Designing an antibody against a FeoA-like protein

How does an antibody hold a surface where oily side chains, charged groups and exposed backbone lie side by side? Covering the oily parts pays, but any polar group covered along with them needs a partner to replace the water it loses. That is the problem posed by this ferrous iron transporter FeoA-like domain-containing protein from Bacillota.

The target: MVELSKLKAGEKGKIVSVFLPEETAFRLRILGFSQGREITLLKRSFFSRTFLVATEDGRVGLRRKTAEKILLSAENGSVSGAE

The starting antibody Fv: VH: QVQLQESGPGLVKPSETLSLTCTVSGGSISSGYDDWGWIRQPPGKGLEWIGSIFLNEFPDYNPSLKSRVTISVDTSKNQFSLKMNSMTAADTAVYYCARDQGTSADGIIYFLNNGFDYWGQGTLVTVSS VL: QSALTQPPSVSGAPGQRVAISCTGSSAKPGGRRYVHWYQQLPRTAPKLLIYGNSNRPSGVPDRFSGSQSGTSASLVITGLQPEDEADYFCQSRDFLTGYQVFGTGTKVTVL

Co-folded model of the target and the binder:
């Protein structure tokens, strides 16, 4: 189990849990950020303050504190995903 | 209201680099949550997306053009720019800049994908010797 | 190269209904959901007409409507007016690659 903030650019993971306020978690679910869904970390900003993350249904920019609250399955975590 | 205005040369020689700037007024690029795009249209033809830049830092490019295109932001001038290398006659087109609005809530920047709601008037770039 | 195909032209008399299709690439349940439509009057910049498949920006008349089903999106103009004579483009984005594509374009002629 790994925090989203620990992925490298291009890596993927399946969401296990989202530890955010319910209204925020609901908005993220509409964009495909829900348990069992695959997400991709597309890029980090130069100072890793912002994480560009995508699903098939949307994109968001997350700050590090928020990215730390999204936990992913470690089933394939050492190999880079599609780029 | 947000307004966008393209500026740059109207004539470019073959093999040279096109450099265009889009100046934003009535709004701010420094907010950092909009998606800023470049789109072109050859005379009498359809629209072609060249590329966009999100969060002032994350460009995406049309794969057919990616090798010769760079999009960048200058927040101090409230501008974003297009550079396109190795221009040919096939690159003759009207070039538009445009905005796709984003938003921020709860420390999250949402890429809304609401389409390009503000466009510049366009600038014709002719590639000719 | 284009993944979004539109008819080259459609026509109708004033007051009639015209529809413009936009046929895209992959069809998945819950797949590509967001198609935008633009109107381009002669010698002007495109104007956002419909976003997110069916939403109208402020100032766009309700005679313009959009829908999306599977691999296809549709723009419908009812009560066709002379000022609706323009080119219309659909557009979609792939969130994983960031790639955006405009449709091939449709000229609407008012007879």
């Amino acid at each position: 189990m790994v925090e989203l903030s620990k992925l490298k650019a291009g890596e993927k993971g399946k969401i296990v849990s989202v530890f955010l306020p319910e209204e925020t978690a609901f908005r993220l679910r509409i964009l495909g950020f829900s348990q069992g869904r695959e997400i991709t970390l597309l890029k980090r900003s130069f100072f890793s303050r912002t994480f560009l993350v995508a699903t098939e249904d949307g994109r968001v920019g997350l700050r590090r504190k928020t990215a730390e609250k999204i936990l992913l399955s470690a089933e394939n975590g050492s190999v880079s995903g599609a780029e | 209201q947000v307004q966008l205005q393209e500026s740059g040369p109207g004539l470019v020689k073959p093999s040279e680099t096109l450099s265009l700037t889009c100046t934003v007024s009535g709004g701010s690029i420094s907010s950092g949550y909009d998606d800023w795009g470049w789109i072109r249209q050859p005379p009498g033809k359809g629209l072609e997306w060249i590329g966009s830049i999100f969060l002032n830092e994350f460009p995406d490019y049309n794969p057919s053009l990616k090798s010769r295109v760079t999009i960048s932001v200058d927040t101090s001038k409230n501008q974003f720019s297009l550079k396109m290398n190795s221009m040919t006659a096939a690159d003759t087109a009207v070039y538009y800049c445009a905005r796709d609005q984003g938003t921020s809530a709860d420390g999250i920047i949402y890429f809304l994908n609401n389409g390009f709601d503000y466009w510049g008037q366009g600038t014709l770039v002719t590639v000719s010797s | 190269q284009s993944a979004l195909t539109q008819p080259p032209s459609v026509s109708g008399a004033p007051g009639q209904r015209v529809a413009i299709s936009c046929t895209g690439s992959s069809a998945k349940p819950g797949g590509r959901r967001y198609v935008h439509w633009y109107q381009q009057l002669p010698r002007t910049a495109p104007k956002l007409l419909i976003y997110g498949n069916s939403n109208r920006p402020s100032g766009v008349p309700d005679r313009f409507s959009g829908s999306q089903s599977g691999t296809s999106a549709s723009l419908v103009i009812t009560g066709l007016q002379p000022e609706d004579e323009a080119d219309y483009f659909c557009q979609s984005r792939d969130f994983l690659t960031g790639y955006q594509v405009f449709g091939t374009g449709t000229k609407v002629t008012v007879l």

All structures and outcomes here come from computation, and none from an assay. Numbering runs sequentially along each chain. Antibody residues are labelled heavy or light, and unlabelled residues belong to the target.

At the start, CDR-H3 pairs its backbone with the target strand at R59 and G61, while heavy I108 and heavy Y110 cover L28, L31, V60 and L62. In CDR-H2, heavy F54 and heavy F58 meet L52, and heavy D60 forms a salt bridge with R59. CDR-L3 lies around E56 and D57. Each candidate is built on the best design so far, called the reference.

Think of the first candidate, heavy F54L + light G30Y, as a downgrade to predicted binding. Heavy F54 rests against L52, but the smaller leucine finds no lasting contact. Light position 30, in CDR-L1, has no steady partner before or after. The missing ring is the likelier cause, though the edits are not tested apart.

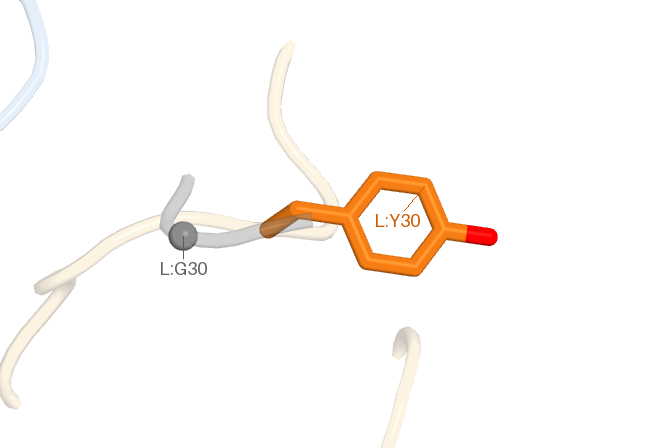
Light G30Y, with the old binder laid onto the new pose, the old side chain gray and the new orange; target residues, blue in close-ups, are too distant to draw. Dashes in these pictures mark polar contacts in a single prediction; the description keeps to bonds found in a majority of the models.

The variant heavy F58E + heavy I108Y + heavy Y110L shows a large loss in predicted affinity. Heavy F58 ordinarily spreads across K43, R44, S45 and L52, and the other two cover the leucine-rich patch. Adding charge at one site while reshaping the other may spoil the fit, but no reliable pose emerges to confirm it.

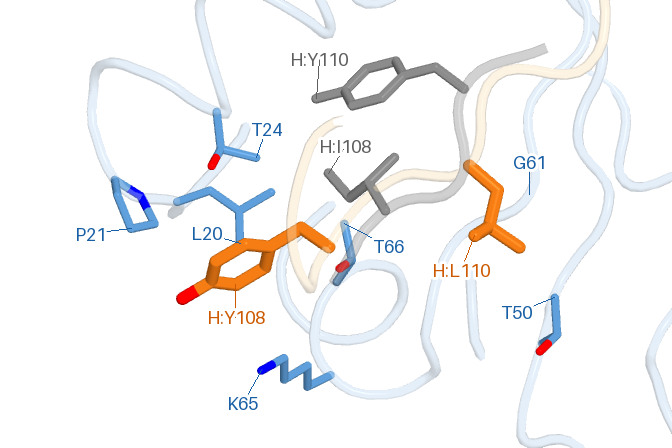
Heavy I108Y + heavy Y110L, with target residues including T24, G61 and T66.

When introduced together, heavy P59Q + heavy G107W + light G30A greatly impair modelled binding. Both heavy positions previously only graze the target. Now the glutamine makes a backbone hydrogen bond to K43, and the tryptophan reaches T24 and T66, while the light alanine stays free. However, heavy D106 loses its bonds to T24 and R27, suggesting that the bulky ring disturbs its neighbours.

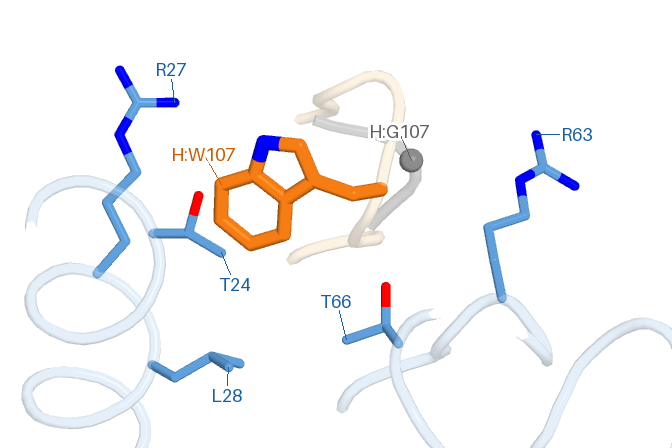
Heavy G107W, with T24, R27, L28, R63 and T66.

The computed effect of heavy D106A + heavy F111S + light L96M on binding is about neutral. Alanine gives up the R27 salt bridge but still meets T24, serine drops the phenylalanine's contacts with R59, and methionine covers A54, T55 and E56 as leucine does. Heavy I108 gains packing against T24 and R27, which may compensate. The reference stays.

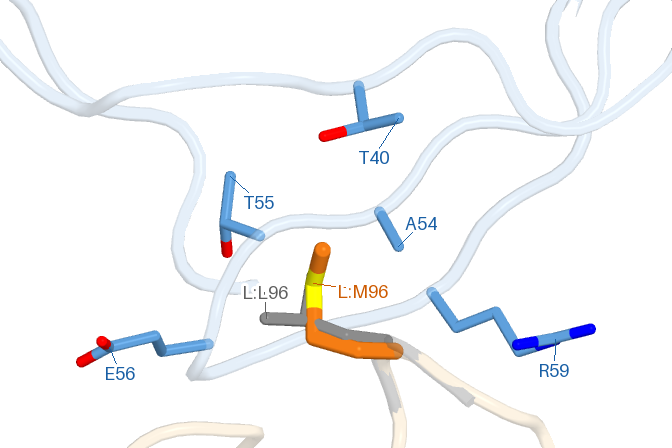
Light L96M, with T40, A54, T55, E56 and R59.

Against the reference, heavy D60Q + light F95Q loses on predicted affinity. The heavy glutamine still reaches R59, but with a hydrogen bond in place of a salt bridge. The light glutamine leaves the ring's contacts with G58 and R59 and turns toward T55 and E56. Both edits take something from R59, which plausibly explains the loss.

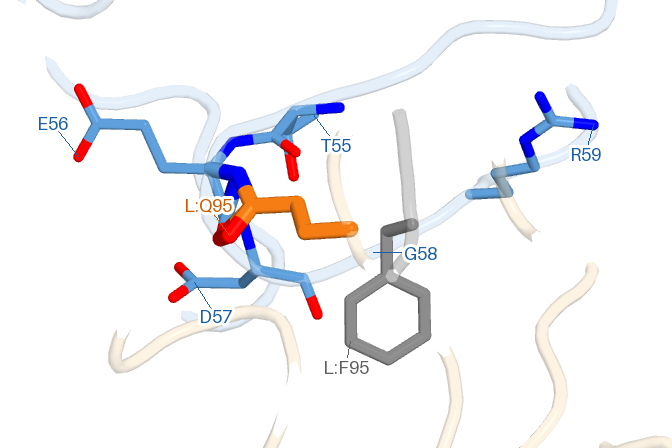
Light F95Q, with the target stretch from T55 to R59.

Our calculations indicate that heavy F58S + heavy I109L + light R33Y strongly disfavors complex formation. Beforehand, heavy I109 bonds to G61 through its backbone, and light R33 has no stable contact. The new pose is too uncertain to read, but serine is too small to reproduce the broad packing of heavy F58, making that edit the main suspect.

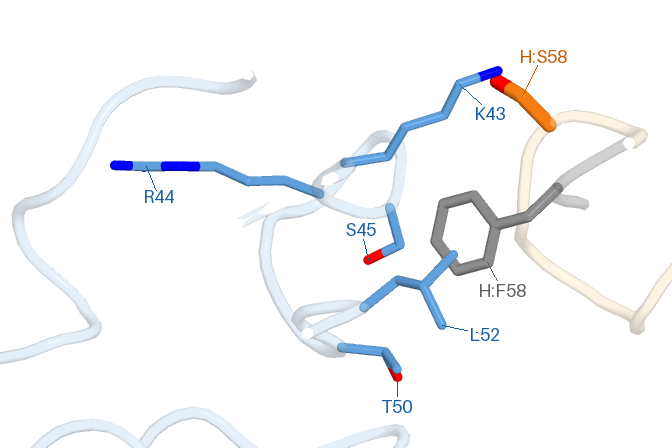
Heavy F58S laid onto the earlier design's pose, with K43, R44, S45, T50 and L52.

Think of heavy Y33K + heavy I109S + heavy F111L as an upgrade to expected binding. Serine keeps the backbone hydrogen bond to G61, which does not require an isoleucine side chain. Leucine only brushes R59, where phenylalanine both packs and bonds, and heavy position 33 in CDR-H1 remains without a steady partner. New backbone hydrogen bonds join heavy G107 to R63 and light L96 to R59. Smaller side chains may let CDR-H3 settle along the strand, although no single edit can claim the gain. This candidate becomes the reference.

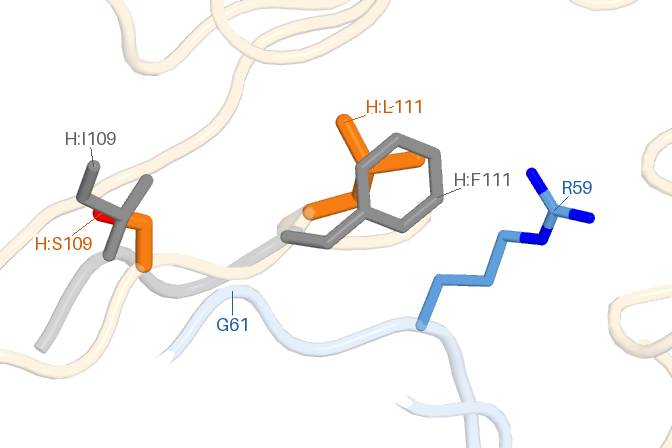
Heavy I109S + heavy F111L, with R59 and G61.

The variant heavy F54K + heavy D60F suffers a steep loss in computed affinity. In the reference, heavy F54 lies against L52 and R59, and heavy D60 pairs with that arginine. The edits remove a negative charge and add a positive one near R59, a likely mismatch, though no dependable pose is available to check.

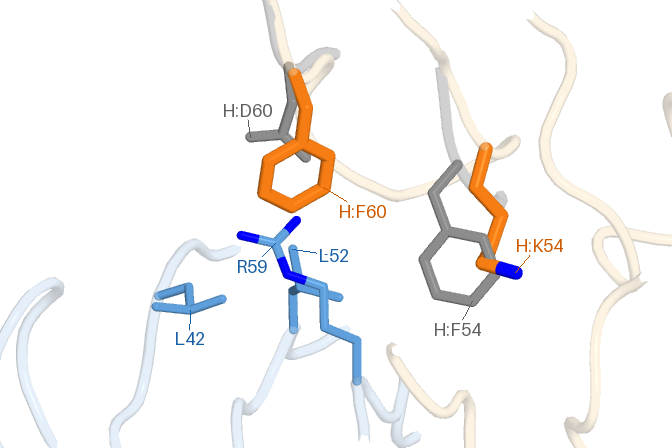
Heavy F54K + heavy D60F laid onto the earlier design's pose, with L42, L52 and R59.

Introduced into the reference, heavy F54V + light G30N sharply weakens predicted binding. Valine loses L52 and hardly reaches R59, while light position 30 skims E56 either way. Light F95 also loses its packing against D57 and R59. As with leucine earlier, a smaller hydrophobic side chain seems a poor substitute for the heavy F54 ring.

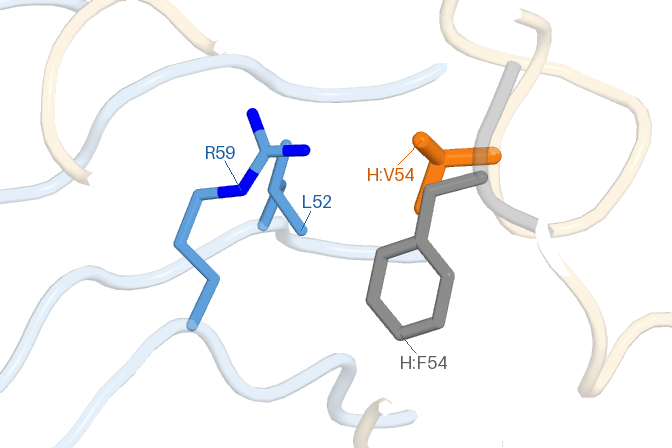
Heavy F54V, with L52 and R59.

The effect of heavy L55R + light G31P + light R32V on modelled binding is a large reduction. Heavy position 55 stays at the fringe near T50, proline makes no steady contact, and valine loses the light arginine's faint touch on E56 and D57. These small changes do not explain so large a drop, though proline could restrict the shape of CDR-L1.

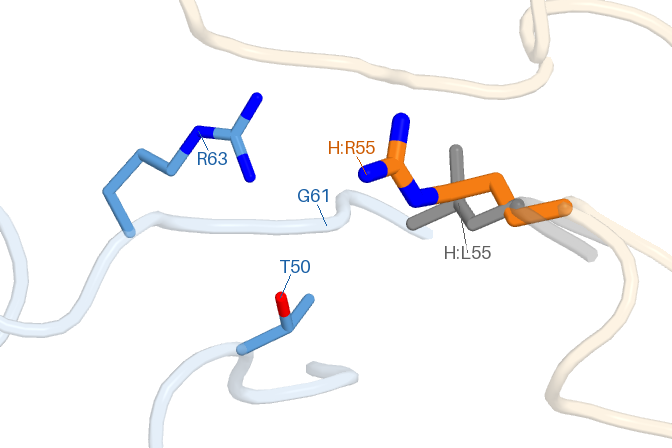
Heavy L55R, with T50, G61 and R63.

Against the reference, heavy E57F + heavy L111F + light F95L loses heavily on predicted affinity. Heavy F57 lacks even the glutamate's slight contact with S45, F46 and T50, and the restored heavy F111 only grazes G58 and R59. Light L95 keeps the backbone bond to R59 but no longer packs against it. Two added rings thus find little to cover, and heavy D106 loses its R27 salt bridge. Any of these could contribute.

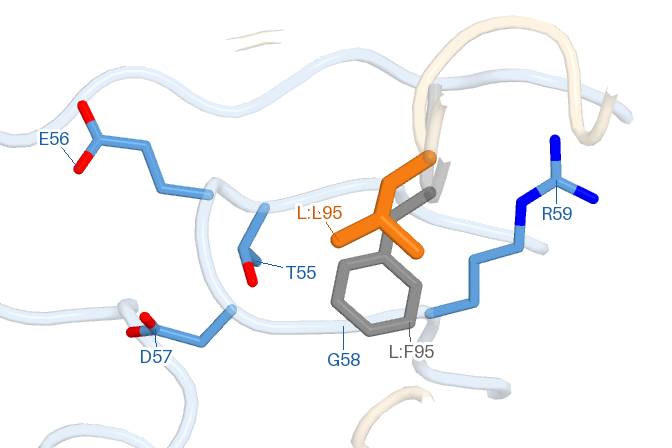
Light F95L, with the target stretch from T55 to R59.

Our calculations indicate that heavy A105F + light G98E favors complex formation. Both original residues are small and only just reach the target. Phenylalanine now lies across E23, T24 and R27 on the helix, where even polar side chains offer carbon surfaces to a ring. Glutamate packs against R59 and gives it another acidic partner. Together these gains appear to outweigh the loss of the heavy D106 salt bridge to R27 and the light L96 bond to R59. Both edits join the reference.

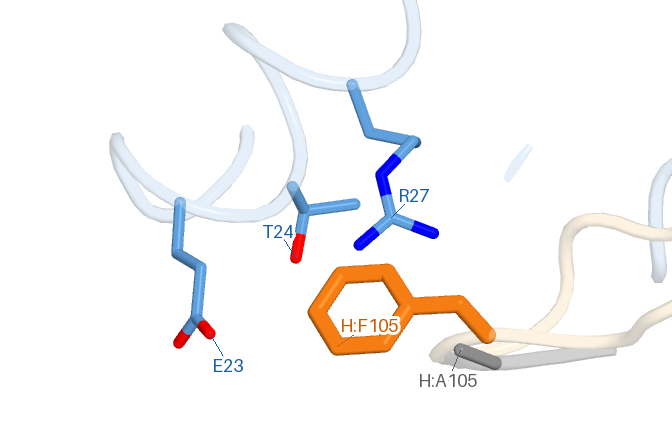
Heavy A105F, with E23, T24 and R27.

The variant heavy I108H + heavy S109N + light R32K shows a large drop in expected affinity. Histidine trades isoleucine's packing against T24, L28 and L62 for a backbone bond to R63. The pose shifts, asparagine moves to L62, R63 and T66, and heavy Y110 takes over the G61 pairing. Lysine preserves light R32's salt bridge to D57. The new polar bonds apparently cannot repay the disrupted hydrophobic fit.

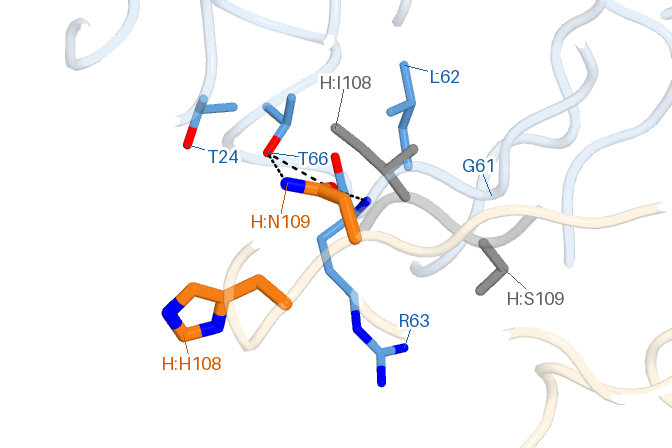
Heavy I108H + heavy S109N, with the old binder laid onto the new pose beside T24, G61, L62, R63 and T66.

When introduced together, heavy S109N + light L96F + light T97S severely impair computed binding. Asparagine retains the G61 backbone bond, and light position 97 still skims R59. Phenylalanine gains packing against T40, A54, T55 and E56, where leucine contributes little. Heavy G107 loses its backbone bond to R63, which may matter, but the contacts hardly account for the size of the loss.

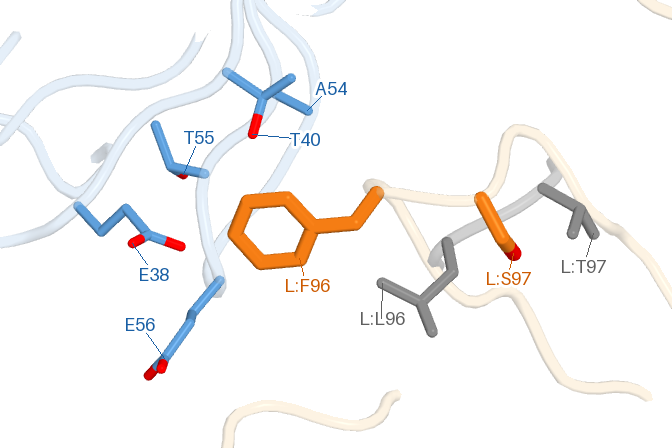
Light L96F + light T97S, with E38, T40, A54, T55 and E56.

The effect of heavy S109I + light P57A on predicted binding is roughly neutral. Isoleucine keeps the G61 backbone bond and adds packing against G61 and R63, while light position 57 in CDR-L2 stays out of contact. Either serine or isoleucine therefore seems acceptable at heavy position 109, and the reference is unchanged.

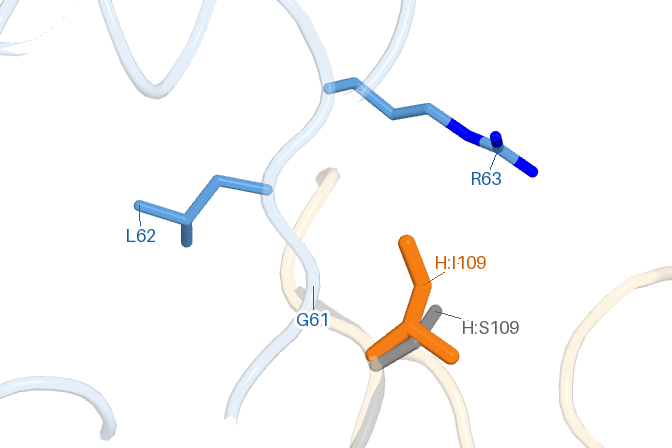
Heavy S109I, with G61, L62 and R63.

Against the reference, heavy L55I + light F95W loses on modelled affinity. Isoleucine, like leucine, only brushes T50 and G61. Light F95 by now merely grazes E56, whereas tryptophan presses against G58 and R59. Light E98 loses its own packing against R59, though it gains a salt bridge to K43, so the larger ring may be competing for space.

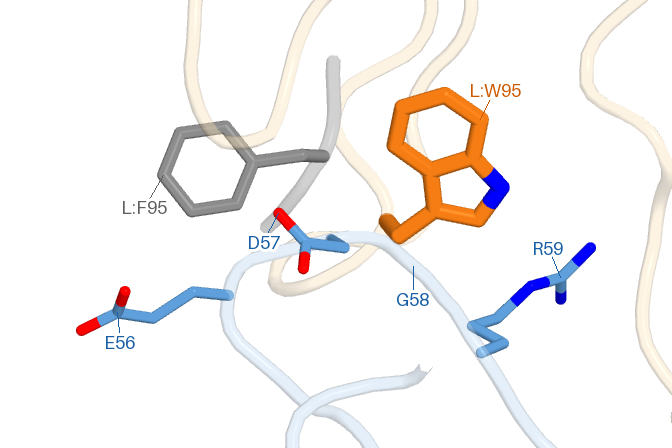
Light F95W, with E56, D57, G58 and R59.

Our calculations indicate that heavy F58M + heavy D60R + light T97D strongly disfavors the complex. Methionine keeps S45, T50 and L52 but misses the ring's contacts with K43 and R44. Reversing the charge at heavy position 60 removes its R59 salt bridge. The new light aspartate supplies no replacement, losing even threonine's faint contact with R59.

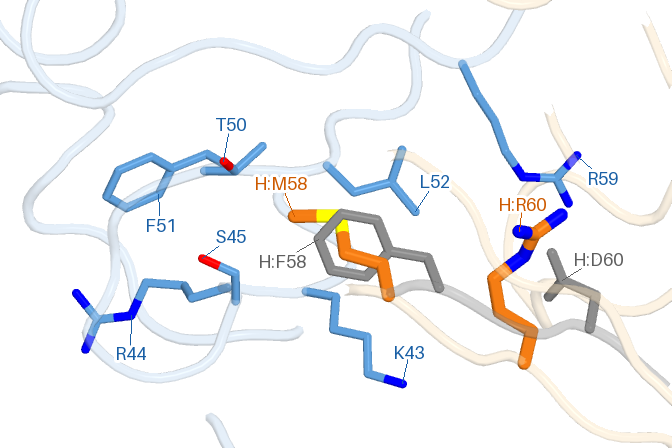
Heavy F58M + heavy D60R, with target residues including K43, R44, S45, L52 and R59.

The best design overall carries heavy Y33K + heavy A105F + heavy I109S + heavy F111L + light G98E. It is predicted to bind better than the start, with a confidently modelled interface.

Its sequence: VH: QVQLQESGPGLVKPSETLSLTCTVSGGSISSGKDDWGWIRQPPGKGLEWIGSIFLNEFPDYNPSLKSRVTISVDTSKNQFSLKMNSMTAADTAVYYCARDQGTSFDGISYLLNNGFDYWGQGTLVTVSS VL: QSALTQPPSVSGAPGQRVAISCTGSSAKPGGRRYVHWYQQLPRTAPKLLIYGNSNRPSGVPDRFSGSQSGTSASLVITGLQPEDEADYFCQSRDFLTEYQVFGTGTKVTVL

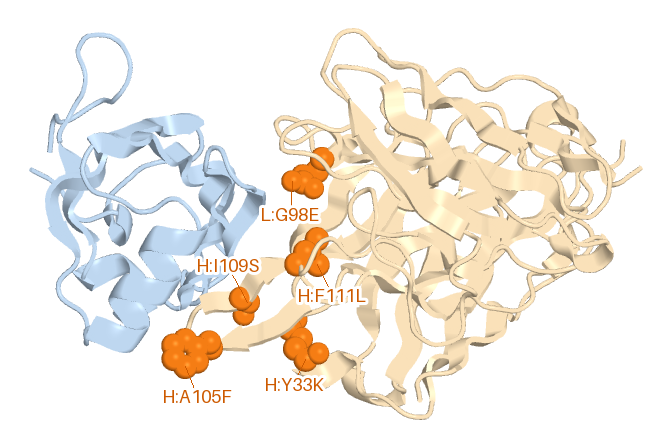
The final complex, with the target pale blue, the antibody pale orange and side chains that differ from the start as orange spheres.

What does this target want? Because the edits come in groups, preferences at single positions are inferences. The predictions favor phenylalanines at heavy positions 54 and 58 over L52 and its surroundings, with hydrophobic heavy I108 and aromatic heavy Y110 covering the leucine-rich patch. They favor acids beside R59, at heavy position 60 and light position 98, along with a ring at heavy position 105 against the helix. They also favor a CDR-H3 that pairs its backbone with R63 and G61, through glycine at heavy position 107 and serine or isoleucine at heavy position 109.

The same predictions argue against shrinking the CDR-H2 rings, putting positive charge near R59, adding bulk at heavy position 107 or making heavy position 108 polar. Light F95 is best kept too, since every candidate replacing it fares worse. A new contact looks most promising when it leaves the central packing and strand pairing in place.